The target was a putative fructokinase from Nitrosopumilales, possibly a single domain of it.

Target sequence: MGTGVGGGIIINGKIHRGRTNIAGEWGHHTLKQNGNNCYCGKNGCVETYLSGPALEKRWTELTGKADSLELITNNLNDSKANQWKSEFLANFGASLANVIDILDPDAIVLGGGVSNVPFLYDEGRDAVYNQVFSDLVDTPILQNKLGDSAGVFGACLL

Starting minibinder: ETQRERVYRFADRILRALEPIRSQMLGIPMVVVLFIDEDDEEEEEEDEEANQAFVAQMLPVIRRR

Computed backbone of the complex, before any changes:
Amino acid sequence: MGTGVGGGIIINGKIHRGRTNIAGEWGHHTLKQNGNNCYCGKNGCVETYLSGPALEKRWTELTGKADSLELITNNLNDSKANQWKSEFLANFGASLANVIDILDPDAIVLGGGVSNVPFLYDEGRDAVYNQVFSDLVDTPILQNKLGDSAGVFGACLL
Amino acid sequence: ETQRERVYRFADRILRALEPIRSQMLGIPMVVVLFIDEDDEEEEEEDEEANQAFVAQMLPVIRRR
């Protein structure tokens, strides 16, 4: 249970907590009407599609295999892997585009284990841009590590 | 440590990473931090190099204003 999707907002050099300390809880935005059950009591929350466990569960649903996220993302070479990646990119794109449409931030910074998936920073970014209501969107999507283009530099940048 | 505390610690790291280049900013950027967590972060020694790379990525964005 210690994994999940959360978020925070930095405005004017400070963390914006919101009135009830929930500002940035994008993981519980409804991504899909009538979607996956969420522990919070809703259906279709972003967390149930983008968390590490959710991504691994979907892989098992498509392939019958119990692979780790790292293994999955390093071995995308058949039609079920392509379907899994396409779904991931679409959900990632829609979810972050919703954040951009509300806040239009100067940058988005990703953290956590899923942020290490290297194609988020090129193919994922493009998926986000395709869903934002703007022809001028260029919001940087960054990792708080040496993780931009991580697939190109891999472990050698550790 | 709660998920909110983890998010705030991550956001605070971002703020601290940007402090050395504050004089180069044309304004204080709005940054949304999205934590898609399966595991905890790396050691602080690795974080220093990650912070420098992150700052390099932010400079062009901040300076375009």

All structures and binding outcomes here were computed, not measured.

## Variant 1: V31I, F35M

V31I with F35M outperformed the starting design in silico. Both sat in the binder's strand and kept their backbone hydrogen bonds, to target I10 and G6 respectively. I31 touched the same residues as valine, while M35 gave up the ring's packing on target G111 and G112. These contacts did not explain the gain. The variant became the current lead.

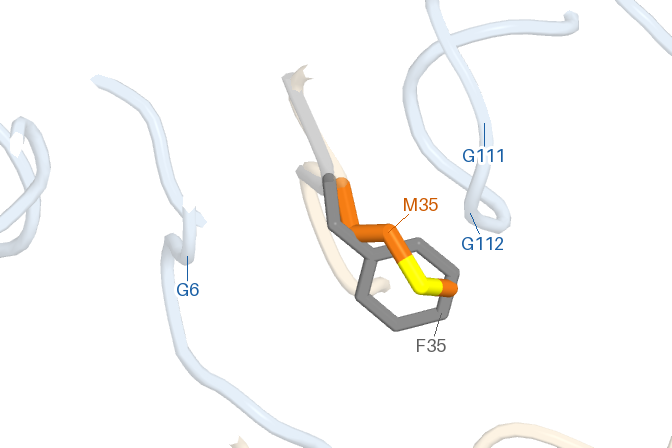
F35M near target G6, G111 and G112, with the old side chain gray, the new one orange and target residues blue. The close-ups each come from a single predicted structure, whose polar contacts are dashed; the discussion ignores those that don't recur across predictions.

## Variant 2: L15E, D40L, V61L

L15E, D40L and V61L left predicted affinity about unchanged. In the binder's first helix, E15 traded packing on target I10 and G13 for contact with target I15, including a hydrogen bond to its backbone. L40 made no lasting contact, and L61 kept target P140 but lost D106. The lead stood.

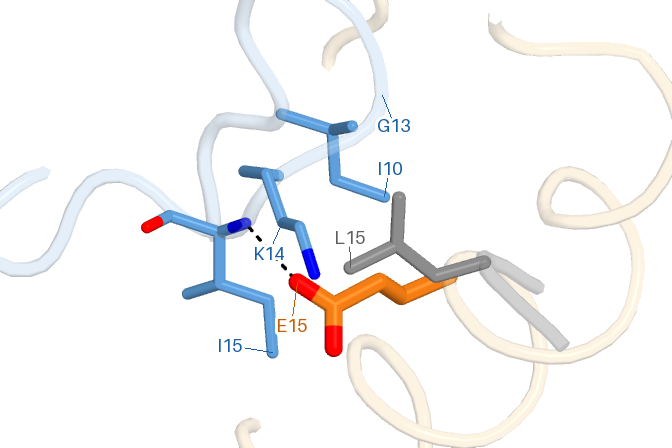
L15E with target I10, G13, K14 and I15.

## Variant 3: R4T, A11V, V33H

Predicted affinity decreased sharply with R4T, A11V and V33H. Threonine, short and uncharged, lost R4's salt bridge to target E25 and its hydrogen bonds to the target backbone. V11 added contact with target G8, H33 reached target V109 and N144, and the binder shifted position. Either the lost charge pair or the added bulk could have been responsible.

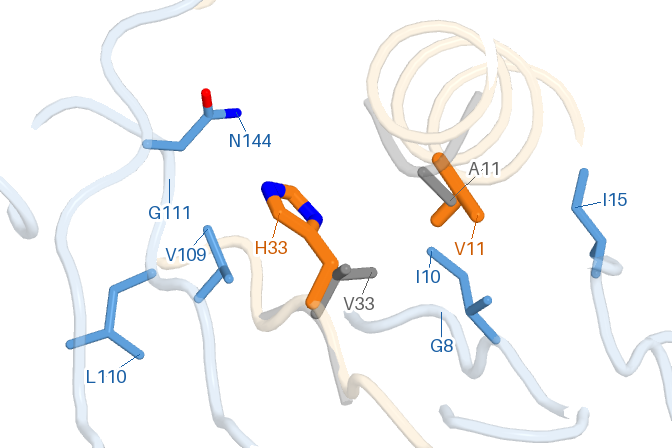
V33H and A11V among target G8, I10, I15, V109 and N144.

## Variant 4: P29R, E38D

P29R and E38D together were predicted to be helpful. Just before the binder's strand, P29 had rested against target D106; R29 hydrogen-bonded through its backbone to target N12 and D106. Unlike proline, arginine has a backbone NH to donate, which may have extended the strand pairing. The shorter D38 kept target G113 but lost L69. Both mutations entered the current lead.

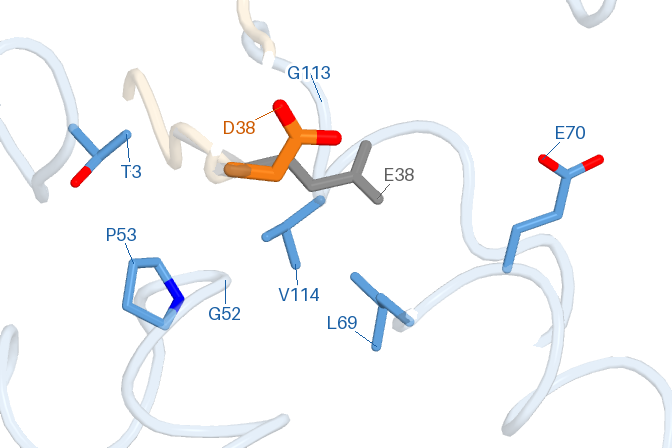
E38D near target L69, G113 and V114.

## Variant 5: R4H, E45D, Q57S

The variant carrying R4H, E45D and Q57S underperformed the current lead in silico. H4 hydrogen-bonded to target E25, but histidine is mostly neutral and the salt bridge disappeared. In the binder's second helix, S57 only grazed target L142 and lost glutamine's hydrogen bond to the target Q143 backbone. Position 45 had no stable contact either way, so the other mutations were likelier causes.

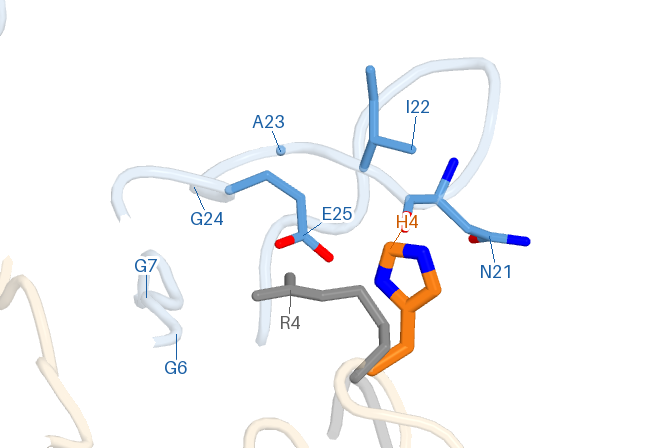
R4H beside target G7, N21, I22 and E25.

## Variant 6: I36S, D38T

I36S with D38T was predicted to be harmless, though not an advance. Just past the binder's strand, S36 lost isoleucine's packing on target W26 and L50 but hydrogen-bonded to the L50 backbone. Its main-chain bonds to target G111, G113 and V114 survived and may have mattered more than the side chain. T38 touched target G113 as aspartate had.

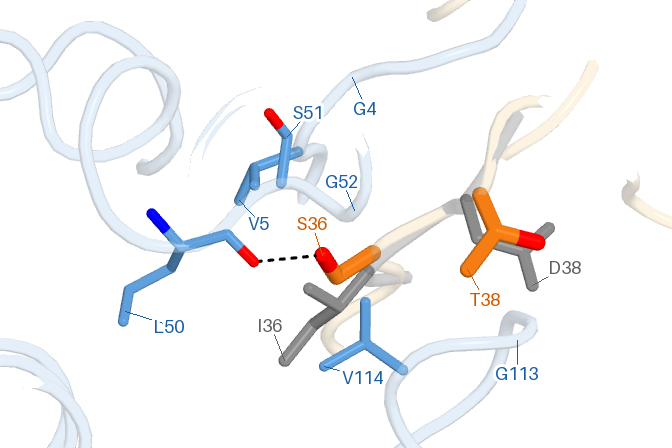
I36S and D38T with target L50, G113 and V114.

## Variant 7: A11M, F54L, V61I

A11M, F54L and V61I performed about as well as the current lead in silico. The flexible M11 added target G8 and I9 to alanine's contacts with I10 and I15. In the binder's second helix, L54 largely withdrew from target V109, L142 and N144, while I61 gained L142. Gains and losses may have cancelled.

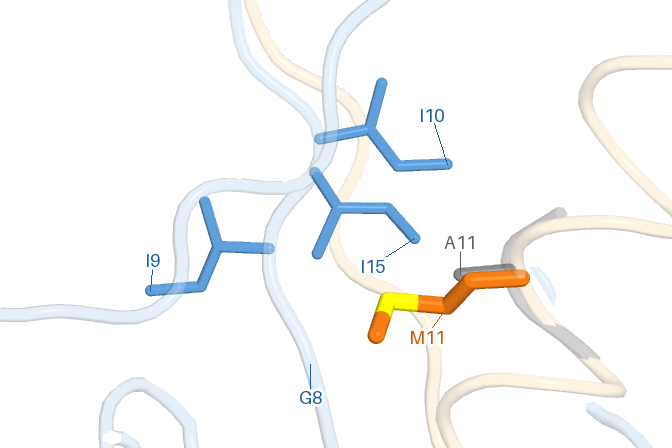
A11M against target G8, I9, I10 and I15.

## Variant 8: A11W, G27N

With A11W and G27N, the design was expected to be a much weaker binder. W11 lay against target G7, G8 and I15 but lost I10, and binder V33 lost its packing on target G8. Loop position 27 only brushed target D106 before and after. The rigid indole probably fitted poorly where methionine had been accommodated.

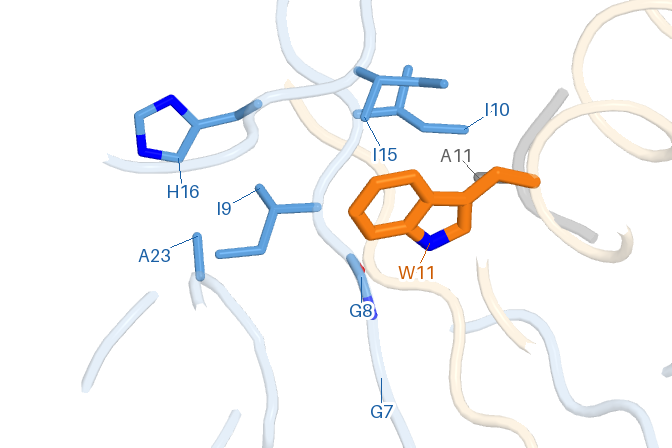
A11W with target G7, G8, I10 and I15.

## Variant 9: L34P, V61I

L34P and V61I made little difference to predicted affinity. Strand residue L34 had nestled among target W26, L96, I108 and L110, with backbone bonds to V109 and G111. P34 lost all of these and paired with target G6 as the binder moved. I61 added target D106, A107 and L142, and binder Q3 found new hydrogen bonds. The tie therefore reflected a different arrangement and said little about leucine's value in the original one.

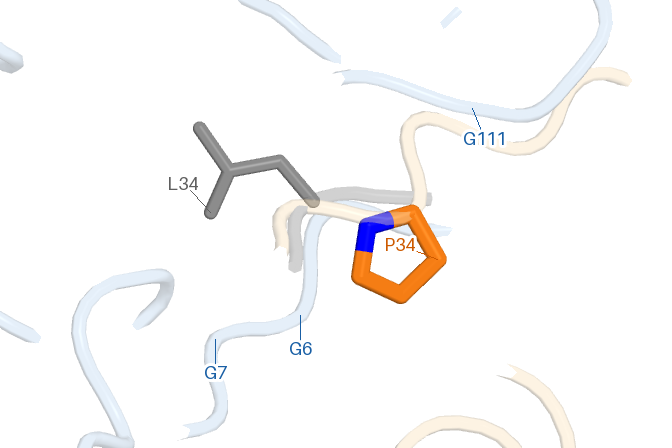
L34P near target G6, G7 and G111, with the old binder laid onto the new pose.

## Variant 10: R29P, M35F

Restoring two starting residues, through R29P and M35F, was expected to hurt. P29 lost the backbone bonds to target N12 and D106, while F35 again packed on target G111 and G112. This agreed with the earlier gains but did not separate the positions. The lead kept R29 and M35.

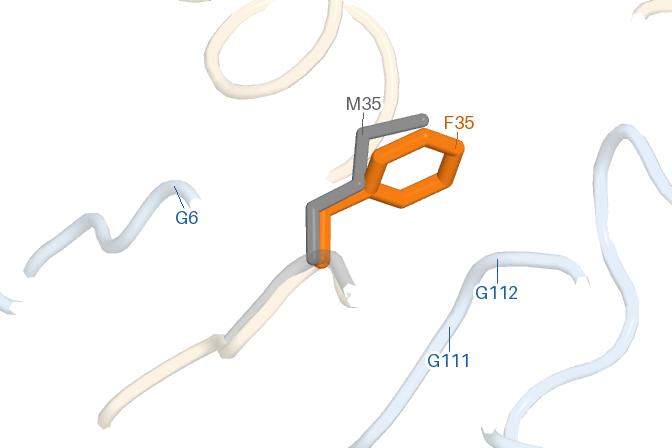
M35F with target G6, G111 and G112.

## Variant 11: R4E, Q57F

R4E and Q57F were predicted to be very harmful. E4 lost the salt bridge to target E25 and the hydrogen bond to target G7, and its negative charge may have been repelled by E25. F57 still touched target L142 but could not hydrogen-bond to Q143. Every replacement of R4 had now accompanied a decline, though always alongside other mutations.

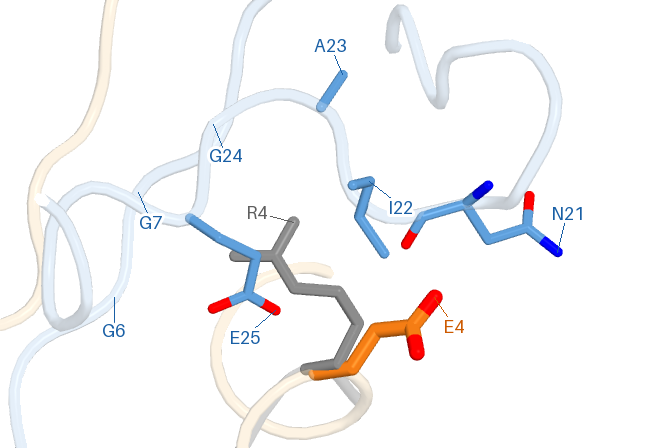
R4E near target G7, N21 and E25.

## Variant 12: I36L, D37P, D47N

Predicted affinity increased with I36L, D37P and D47N. L36 kept its backbone bonds and exchanged target L50 for V5 and L110, still touching W26 and V114. P37 lost aspartate's backbone bond to target G4 but kept the one to G52 and lay against T3, G4 and V5. N47 barely reached target G147. Closer nonpolar packing or a stiffer binder loop may have helped. This became the current lead.

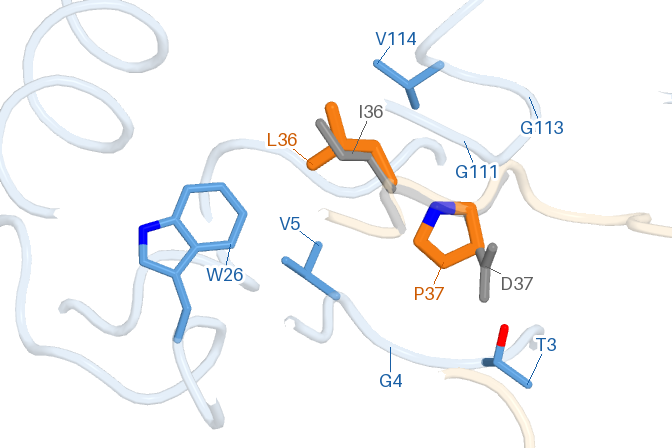
I36L and D37P among target T3, G4, V5, W26 and V114.

## Variant 13: Q3M, E43D

Q3M with E43D was expected neither to help nor to hurt. Early in the binder's first helix, M3 swapped glutamine's hydrogen bond to the target G4 backbone for wider packing along G4, V5 and G6, apparently an even trade. Position 43 stayed clear of the target.

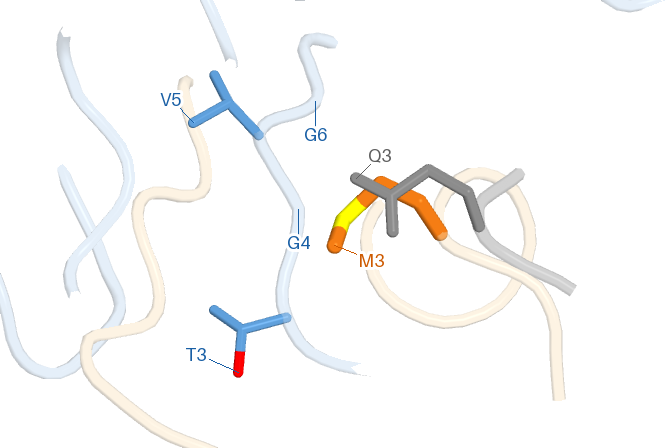
Q3M alongside target G4, V5 and G6.

## Variant 14: Q3M, D12E, D38E

Q3M, D12E and D38E roughly matched the current lead in silico. M3 made the same trade as before, and the longer E12 reached target I15. Like aspartate, E38 touched target L69 and G113 while sitting near the similarly charged target E56. Its tolerated return hinted that P29R had mattered more in variant 4.

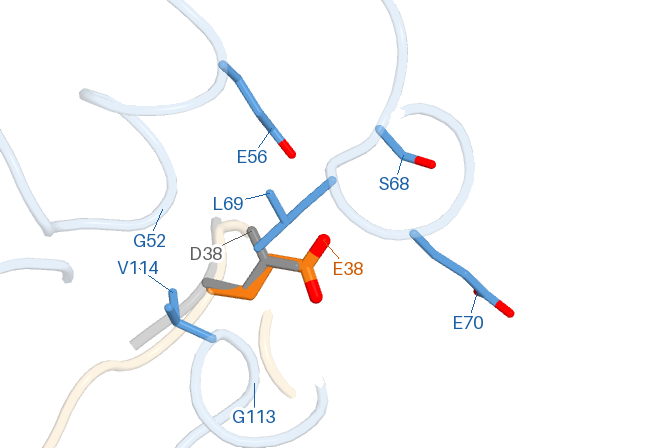
D38E near target E56, L69 and G113.

## Variant 15: L15P, E44D

L15P and E44D gave a design expected to be a weaker binder. P15 retained contact with target I10 and G13, but proline disrupts helical hydrogen bonding, and nearby binder F10 and A11 lost target L110 and I10 respectively. The shorter D44 also lost target G147. Distortion of the first helix was a plausible cause.

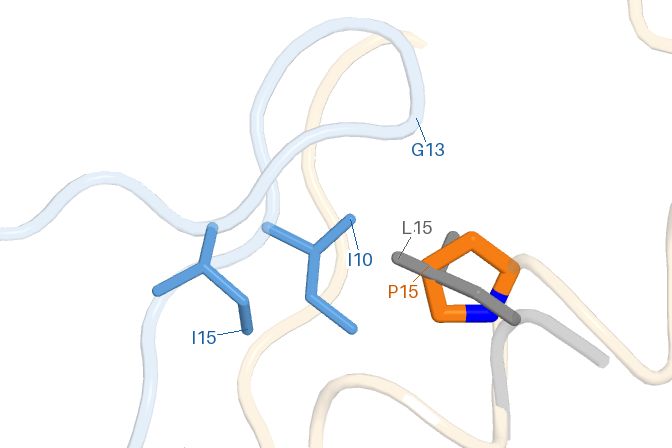
L15P with target I10, G13 and I15.

## Variant 16: P37M, R64H

Predicted affinity held roughly steady with P37M and R64H. M37 lost packing on target V5 but restored the backbone bond to target G4. Near the binder's C-terminus, H64 gave up arginine's salt bridge and hydrogen bond to target D138, which suggested that this charge pair was dispensable.

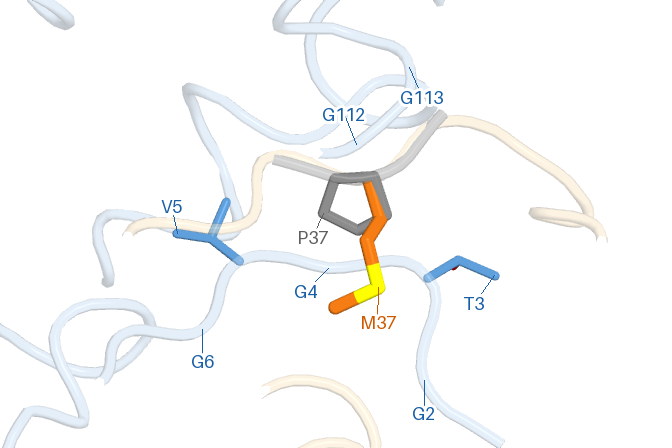
P37M with target T3, G4 and V5.

## Final design

Variant 12 was the best overall and far outperformed the starting design in silico, with a confidently predicted interface. It carried P29R, V31I, F35M, I36L, D37P, E38D and D47N.

Final sequence: ETQRERVYRFADRILRALEPIRSQMLGIRMIVVLMLPDDDEEEEEENEEANQAFVAQMLPVIRRR

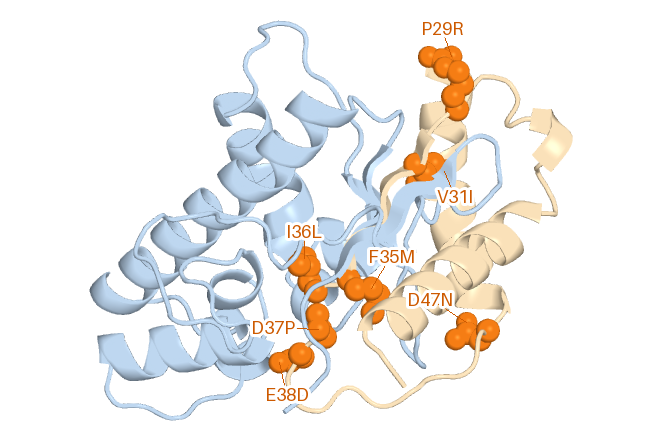
The final complex, with the target pale blue, the binder pale orange and side chains that differ from the start as orange spheres.

## What the predictions favored

The predictions favored a binder strand, residues 30 to 35, paired by backbone hydrogen bonds with target G6 to I10 on one side and D106 to G111 on the other. Its side chains were nonpolar, with L34 against target W26 and its neighbors. The best design combined a non-proline residue at 29 with I31, M35, L36 and P37, although no mutation was tested alone and positions 36 and 37 accepted alternatives.

In the binder's first helix, the clearest preference was for arginine at 4, facing target E25, with alanine or flexible methionine at 11 beside target I10 and I15. In the second helix, glutamine at 57 offered both packing and a hydrogen bond, though it was only ever replaced together with R4. Binder positions 3, 38, 61 and 64 were permissive.

The changes to avoid, each inferred from combined mutations, were loss of the positive charge at 4, tryptophan at 11, proline at 15, and the pairings of V11 with H33 and P29 with F35.